Nanobody edits at the interface with a bacterial GIY-YIG domain

The target is a GIY-YIG domain-containing protein from Bacteria, and the binder is a nanobody; residues are numbered sequentially along each chain as shown.

Target sequence: MNYVYILKCVDGTLYTGWTNNLEKRLKAHSSGKGAKYTRCRLPVELVYYEVYEDKISAMKREYEIKKLKRNEKLELIKK

Starting binder sequence: EVQLVESGGGVVQPGGSLRLSCVASRIVNRFVLLAWYRQTPGNQRDWLATIRLEGTTEYADSVKGRFTVSRDNAKNTVYLQMNSLRPEDTALYYCRDELLDYWGQGTLVTVSS

Predicted structure:
Amino acid sequence: MNYVYILKCVDGTLYTGWTNNLEKRLKAHSSGKGAKYTRCRLPVELVYYEVYEDKISAMKREYEIKKLKRNEKLELIKK
Amino acid sequence: EVQLVESGGGVVQPGGSLRLSCVASRIVNRFVLLAWYRQTPGNQRDWLATIRLEGTTEYADSVKGRFTVSRDNAKNTVYLQMNSLRPEDTALYYCRDELLDYWGQGTLVTVSS
């Protein structure tokens, strides 16, 4: 399974990522072993995820989400 | 707007059974890690059972052997089958998405003669 996700960082900024193991990746982010962006902005909170069977679909979706403006990401996360 | 909805609660006699459902209000979400909790008045919510996307389950000792968690990915629904119910199982039952920290509103289960 492939996962596209959004984290809310302590400074309120949003980080978008892709992984094949969401639980492991979230633990890595929270323990300071994740991406450089999030390591300086702990704690982080998972606020959104999507599940894909296909890796290419997940990677394409990650790219699409990364290009969204903040207000568009917030609409995606909203409830 | 509530993103999780529990249903299936009701009144049942000791020794009876109930099946609870938890559905996501958003079709595109799948439960990756969902848990069931229950709460009695004046107490914190107690963890009961967890199910992962791949079907791995865990149970609290207090319900092991009596409760079974299962999932239907086509309906994006998770179930809690409760058998051999006891008066002490009377509580408000919640489902929770453990990754997003979403809670439902709860469904009341009453076990009494």

Every structure and every binding effect described here is computed, not measured, so experiments could disagree.

The first mutant carries R26H, F31W and L33D, all in CDR1. In the parent sequence, Arg26 lies against target Tyr48 and Lys79, and its side chain hydrogen-bonds to the backbone of target Leu76. Phe31 only grazes target Tyr49, and Leu33 only grazes target Glu23. Once the three edits are in the sequence, affinity is predicted to be much lower, so the parent stays. The model finds no pose it trusts, which leaves no new contacts to read. One likely contributor is Asp33, which brings a negative charge toward the negative Glu23.

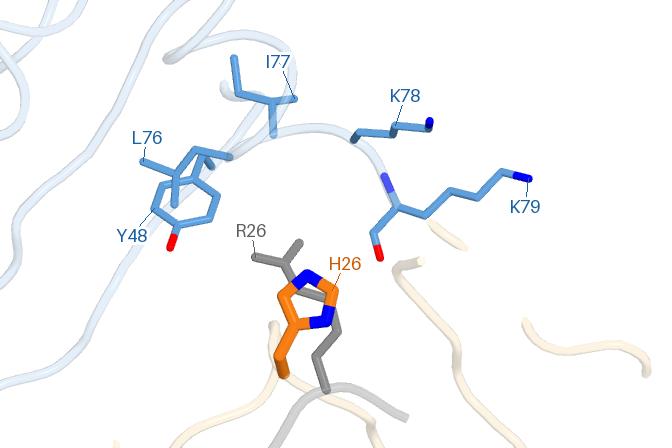
R26H laid onto the parent pose, with the old side chain gray, the new one orange and target Tyr48, Leu76, Ile77, Lys78 and Lys79 blue. In every panel, a dashed line is a polar contact in that particular model; the description keeps to bonds found in a majority of the models.

The next mutant combines R30E in CDR1, L53M in CDR2 and L99G in CDR3. Arg30 forms a salt bridge with target Glu53, lies against Val51 and hydrogen-bonds through its backbone to Tyr49. Leu53 sits on target Met1 and Tyr3, and Leu99 on target Leu22. The predicted effect of the set is strongly unfavorable for binding, and the parent is kept. No reliable placement emerges. Glu30 probably hurts, since it would set a negative charge near Glu53 where a positive one was.

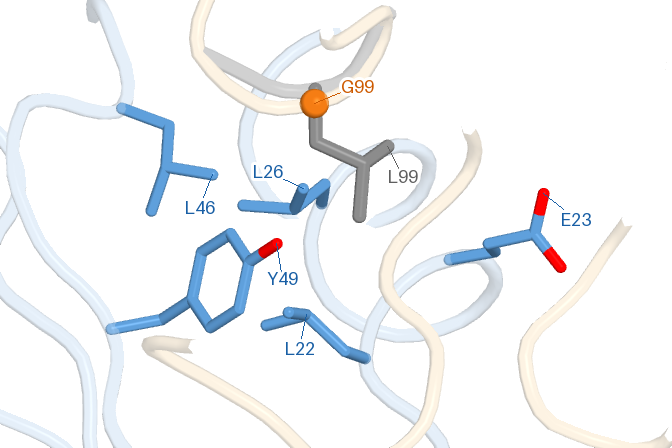
L99G laid onto the parent pose, near target Leu22, Glu23, Leu26, Leu46 and Tyr49.

Now come R52N in CDR2 with L100E and Y102N in CDR3. Arg52 makes a salt bridge with target Glu23. Leu100 nestles against a run of target residues, Leu46, Val47, Tyr48 and Tyr49, while Tyr102 just reaches Val47. The binding verdict for R52N, L100E and Y102N in the binder is a prediction of much worse, and the parent is unchanged. The model cannot settle the complex. A plausible reason is that Glu100 puts a charge where a greasy side chain was packed.

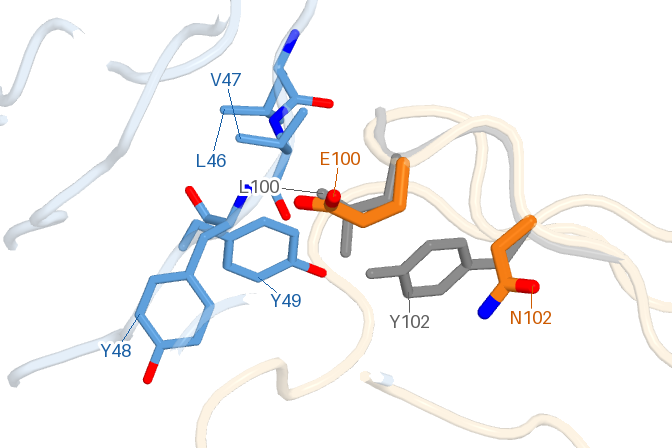
L100E and Y102N laid onto the parent pose, beside target Leu46, Val47, Tyr48 and Tyr49.

This mutant brings V32I in CDR1, L53I in CDR2 and D101R in CDR3. Val32 rests on target Tyr3 and Tyr49 and hydrogen-bonds to Tyr49 through its backbone. Leu53 covers target Met1 and Tyr3; Asp101 has no steady contact. The flag on the set is a predicted affinity gain, so all three edits carry forward into the parent. Ile32 keeps its old contacts and adds target Leu22 and Val51, while Ile53 moves to Val51. Arg101 still touches nothing steadily. Elsewhere, Leu99 gains Glu23 and Arg30 loses its backbone bond to Tyr49. The larger Ile32 may help by covering more surface, but the edits are not separated.

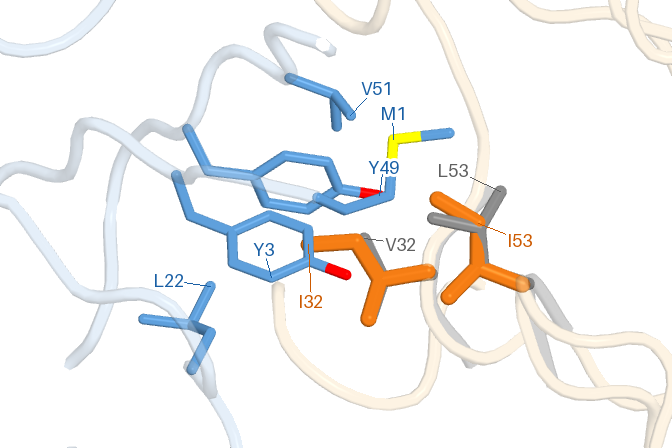
V32I and L53I, with target Met1, Tyr3, Leu22, Tyr49 and Val51.

On that parent, the edits are I27V, I53L and L100Y. Ile27, in CDR1, packs against target Tyr48, Ile77 and Lys79. Ile53 contacts target Val51, and Leu100 still covers Leu46 through Tyr49. With these edits, the affinity of the binder for the target is predicted to fall sharply, and the parent stands. The predicted pose is lost. Leucine at 53 was acceptable in the starting binder, so suspicion leans toward Tyr100, whose bulky ring may not fit where leucine sits.

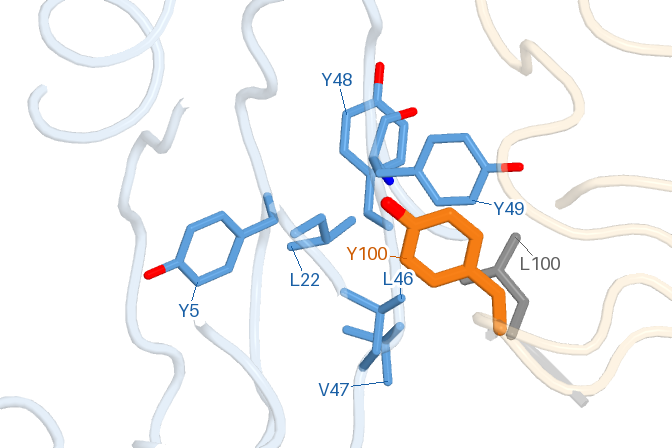
L100Y laid onto the parent pose, among target Tyr5, Leu22, Leu46, Val47, Tyr48 and Tyr49.

Next are R26Q and L33I in CDR1, and L99M in CDR3. Arg26 now contacts only target Lys79, Leu33 lightly meets Glu23, and Leu99 sits on Leu22 and Glu23. The R26Q, L33I, L99M variant is a keeper, predicted to bind the target better, and becomes the parent. Gln26 touches Lys79 only lightly and Ile33 is much as Leu33 was, but Met99 now spans Leu22, Glu23, Leu46 and Tyr49. Val2 gains target Lys78, Asn29 gains Glu50, and the Tyr102 side chain bonds to the backbone of Val47. The long, flexible methionine is the likeliest source of the gain, though nothing isolates it.

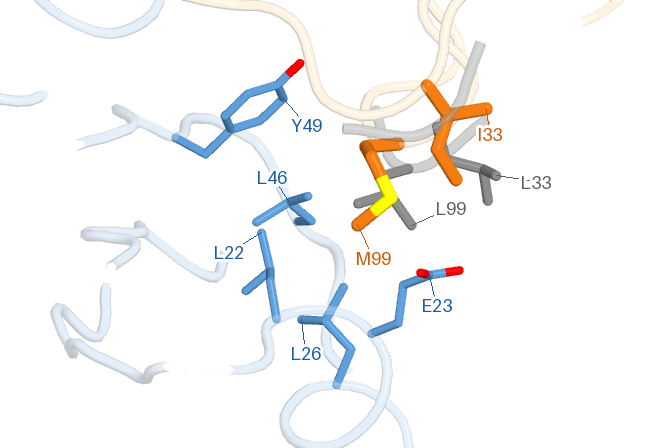
L99M and L33I, with target Leu22, Glu23, Leu26, Leu46 and Tyr49.

The edits here are N29G and R30G in CDR1 and D97E in CDR3. Asn29 packs against target Glu50, and its side chain hydrogen-bonds to the backbone of Val51. Arg30 contacts Val51 and keeps its salt bridge with Glu53. Asp97 both packs against and hydrogen-bonds to target Tyr49. Once N29G, R30G and D97E are in the sequence, affinity is predicted to be higher, and they join the parent. Both glycines make only slight contacts, while Glu97 keeps the Tyr49 interactions. Glu1 gains backbone-to-backbone hydrogen bonds with target Lys78 and Lys79, and Val28 swaps Tyr49 for Glu50. Val2 loses Lys78, and Tyr102 loses its bond to Val47. The small glycines may let the loop settle differently, but the contacts do not settle the matter.

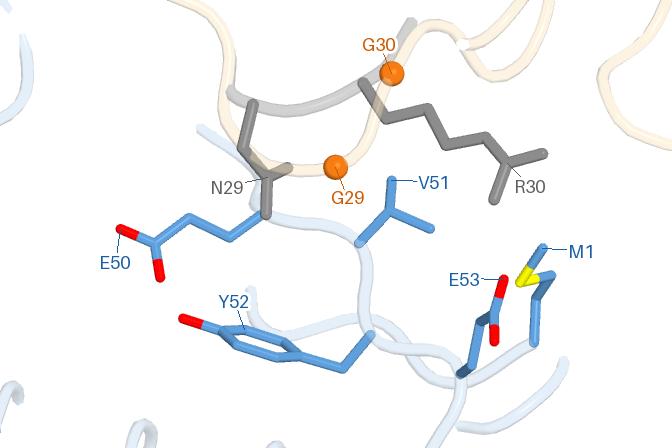
R30G and N29G, with target Met1, Glu50, Val51, Tyr52 and Glu53.

This mutant has I27T, G29N and L100W. Ile27 no longer has a steady target contact, Gly29 brushes target Val51, and Leu100 holds its patch from Leu46 to Tyr49. The predicted effect is strongly unfavorable for binding; the parent remains. No dependable pose comes back. Tryptophan is far larger than leucine, so crowding at position 100 is a reasonable suspicion.

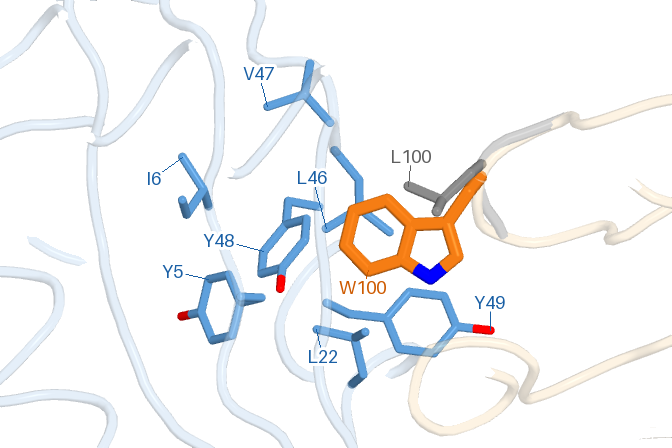
L100W laid onto the parent pose, among target Tyr5, Ile6, Leu22, Leu46, Val47, Tyr48 and Tyr49.

The edits R52F, M99I and L100H touch three contact positions at once. Arg52 pairs with target Glu23, Met99 spans Leu22, Glu23, Leu46 and Tyr49, and Leu100 covers Leu46 through Tyr49. The binding verdict for R52F, M99I and L100H is predicted to be much worse, and none is adopted. The model offers no trustworthy arrangement. Phe52 has no charge with which to pair with Glu23, which probably accounts for part of the loss.

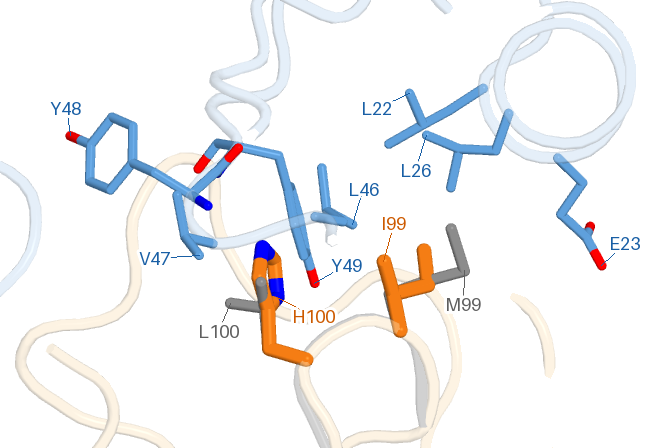
M99I and L100H laid onto the parent pose, near target Leu22, Glu23, Leu26, Leu46, Val47, Tyr48 and Tyr49.

Here Q26K and I27L in CDR1 accompany E97I in CDR3. Gln26 lightly touches target Lys79, Ile27 has no steady contact, and Glu97 packs against and hydrogen-bonds to target Tyr49. The flag on Q26K, I27L and E97I is a large predicted affinity loss, so the parent holds. The binding pose becomes uncertain. An isoleucine side chain cannot hydrogen-bond, so losing that link to Tyr49 is a likely factor.

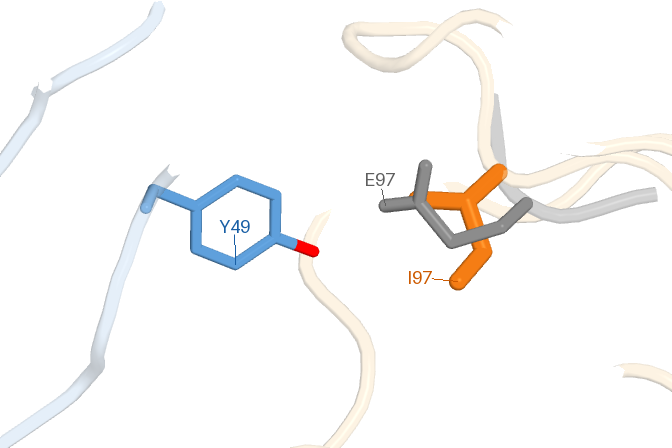
E97I, facing target Tyr49.

G30W, I32Y and I53M all enlarge or lengthen side chains. Gly30 grazes target Tyr49 and Val51. Ile32 packs on Tyr3, Leu22 and Tyr49, with its backbone bonded to Tyr49, and Ile53 rests on Val51. With G30W, I32Y and I53M, affinity is predicted to fall sharply, and the parent is retained. Yet contacts increase: Trp30 meets Met1, Val51 and Glu53; Tyr32 keeps its neighbors and adds packing and a hydrogen bond to Glu23; Met53 reaches Met1, Tyr3 and Val51. The contacts therefore do not explain the drop, though strain from the added bulk is possible.

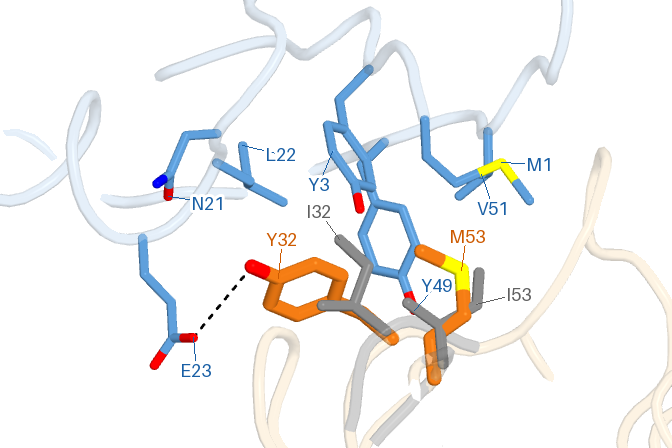
I32Y and I53M, with target Met1, Tyr3, Asn21, Leu22, Glu23, Tyr49 and Val51.

The edits are I27T, R52N and L100F. Ile27 lacks steady contact, Arg52 holds its salt bridge to target Glu23, and Leu100 lies on Leu46, Val47, Tyr48 and Tyr49. The I27T, R52N, L100F variant is a drop, predicted to bind the target much worse, and the parent stays. Its pose cannot be trusted. Asn52 is uncharged and cannot replace the salt bridge, a probable part of the cost.

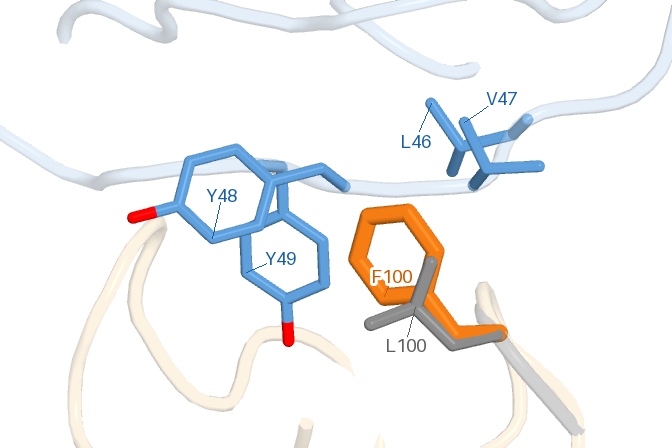
L100F laid onto the parent pose, beside target Leu46, Val47, Tyr48 and Tyr49.

I27Q and G30I in CDR1 are paired with M99W in CDR3. Ile27 makes no steady contact, Gly30 brushes target Tyr49 and Val51, and Met99 spans Leu22, Glu23, Leu46 and Tyr49. Once I27Q, G30I and M99W are in, affinity is predicted to be much lower, and the parent is unchanged. No clear binding mode survives. Trp99 is bulkier and stiffer than methionine, so it may not fit the same space.

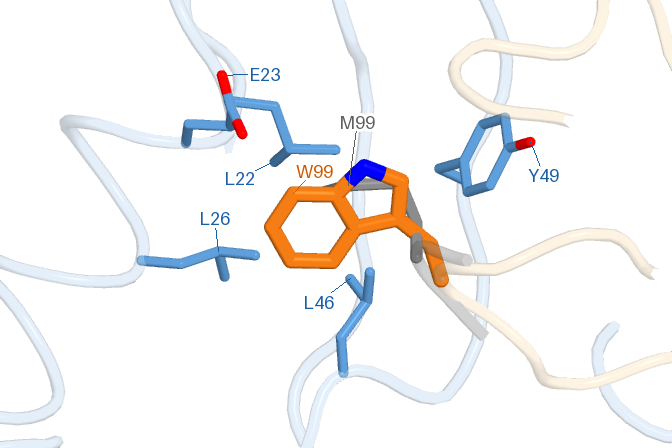
M99W, with target Leu22, Glu23, Leu26, Leu46 and Tyr49.

This mutant has I32T, I33V and L100Y. Ile32 covers target Tyr3, Leu22 and Tyr49, Ile33 packs against Glu23, and Leu100 covers Leu46 through Tyr49. The predicted effect is strongly unfavorable for binding, and the parent is kept. The modelled complex falls apart. Tyr100 returns with different partners and a similar result, which adds to the suspicion that its size or polarity is unwelcome, though Thr32 may contribute.

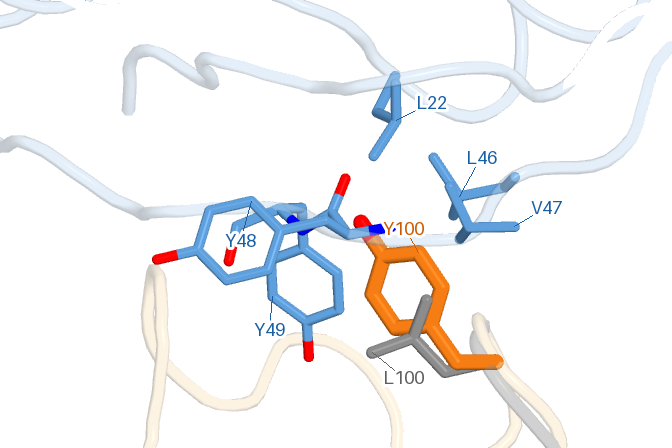
L100Y laid onto the parent pose, near target Leu22, Leu46, Val47, Tyr48 and Tyr49.

Three small CDR1 changes follow: Q26N, I27V and I32V. Gln26 lightly touches target Lys79, Ile27 has no steady contact, and Ile32 packs on Tyr3, Leu22 and Tyr49 with its backbone bond to Tyr49. The binding verdict for Q26N, I27V and I32V is predicted to be steady, and the parent is left as it was. Asn26 and Val27 behave like their predecessors. Val32 gives up Leu22 but keeps Tyr3, Tyr49 and the backbone bond. The new side chains resemble the old, which fits the flat result.

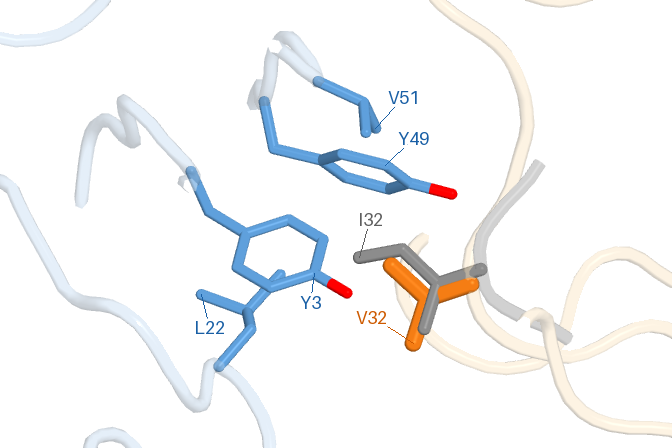
I32V, with target Tyr3, Leu22, Tyr49 and Val51.

The edits are I53V, E97S and L100T. Ile53 rests on target Val51, Glu97 packs against and hydrogen-bonds to Tyr49, and Leu100 covers Leu46 through Tyr49. The flag on I53V, E97S and L100T is a large predicted affinity loss, and the parent persists. The model loses its grip on the pose. Thr100 is smaller and more polar than leucine, so it likely covers that patch poorly.

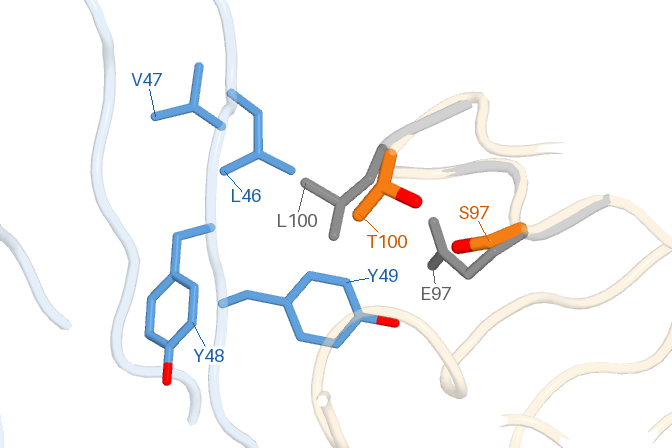
L100T and E97S laid onto the parent pose, beside target Leu46, Val47, Tyr48 and Tyr49.

G29R, G30L and I32K add larger side chains to CDR1, two of them charged. Gly29 and Gly30 touch the target only slightly, at Val51 and at Tyr49 and Val51. Ile32 packs on Tyr3, Leu22 and Tyr49. With G29R, G30L and I32K, the affinity of the binder is predicted to fall sharply, so the parent remains. Arg29 gains Tyr48 and a side-chain bond to the backbone of Tyr49, Leu30 adds nothing, and Lys32 keeps its packing and backbone bond while adding a salt bridge to Glu23. Val28 loses Glu50 and its backbone pairing with Val51. Placing a lysine's charge beside Leu22 may cost more than the salt bridge returns.

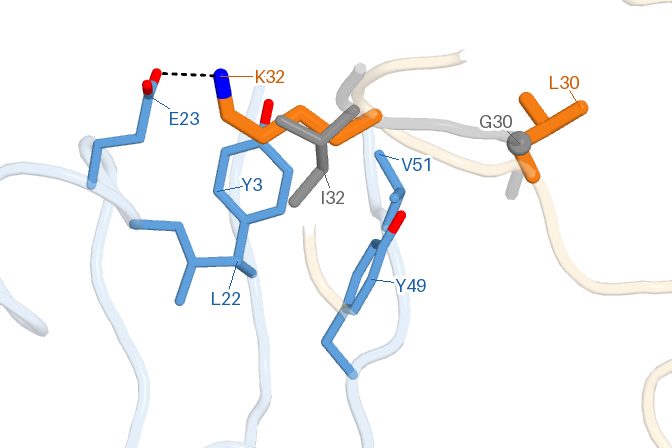
I32K and G30L, with target Tyr3, Leu22, Glu23, Tyr49 and Val51.

Here the edits are I27Q, V28N and L100S. Ile27 has no steady contact, Val28 packs against target Glu50 and pairs backbone-to-backbone with Val51, and Leu100 holds the Leu46 to Tyr49 patch. The I27Q, V28N, L100S variant is a drop, predicted to bind the target much worse, and the parent stands. No convincing pose is found. Ser100 is small and polar, leaving little to fill leucine's place.

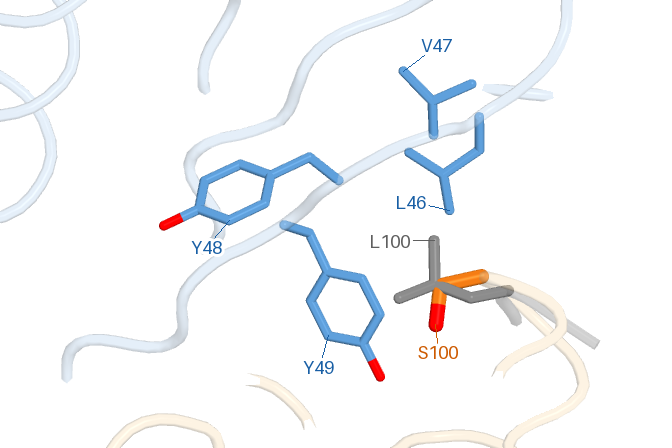
L100S, beside target Leu46, Val47, Tyr48 and Tyr49.

I27Y, I32K and I33E again fall in CDR1. Ile27 has no steady contact, Ile32 packs on target Tyr3, Leu22 and Tyr49, and Ile33 lies against Glu23. Once I27Y, I32K and I33E are in the sequence, affinity is predicted to be much lower, and the parent is not replaced. The pose is again unresolved. Glu33 would face Glu23 with a like charge, a probable source of repulsion.

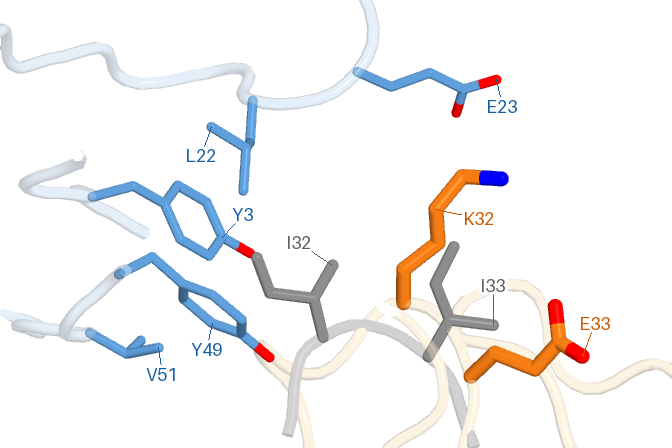
I32K and I33E, with target Tyr3, Leu22, Glu23, Tyr49 and Val51.

The best design overall is therefore the parent that took in N29G, R30G and D97E on top of the two earlier accepted sets. It is predicted to bind far better than the starting binder, with moderate confidence in the modelled interface.

Final binder sequence: EVQLVESGGGVVQPGGSLRLSCVASQIVGGFIILAWYRQTPGNQRDWLATIRIEGTTEYADSVKGRFTVSRDNAKNTVYLQMNSLRPEDTALYYCREEMLRYWGQGTLVTVSS

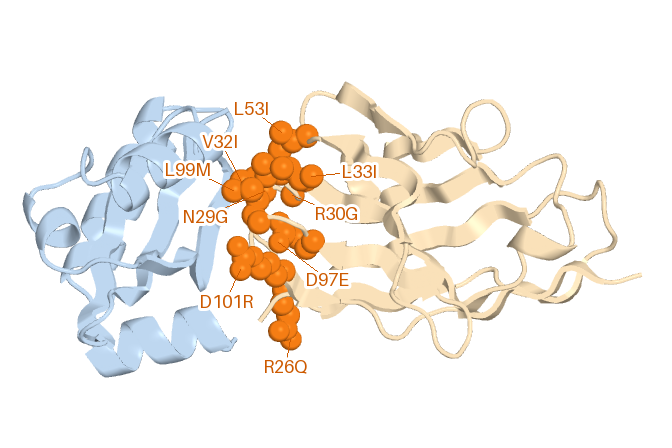
The whole final complex, with the target pale blue, the binder pale orange and the side chains that differ from the start shown as orange spheres.

The predictions favor a binder that lays nonpolar side chains along target Leu46 to Val51 and places a positive charge at Glu23. Position 100 is the clearest case: leucine is in every accepted design, while acidic, aromatic and small polar replacements all appear in large predicted losses, though always with other edits. Position 99 favors a flexible nonpolar side chain, methionine or leucine; glycine, isoleucine and tryptophan appear only in losing sets. Position 32 suits isoleucine or valine, while threonine, tyrosine and lysine look risky even when contacts increase.

Arg52 is worth keeping for its salt bridge to Glu23, since both asparagine and phenylalanine accompany losses. Position 33 works as leucine or isoleucine, and acidic residues there are best avoided. Position 97 favors aspartate or glutamate, which hydrogen-bond to Tyr49. Position 53 accepts leucine or isoleucine; methionine and valine remain unresolved.

At position 30, arginine and glycine both occur in accepted designs, so its salt bridge to Glu53 seems dispensable, but glutamate and larger nonpolar residues travel with losses. The backbone pairings of Glu1 and Val28 are worth preserving. Because nearly every edit came in company, these are leanings to test one change at a time, not settled rules.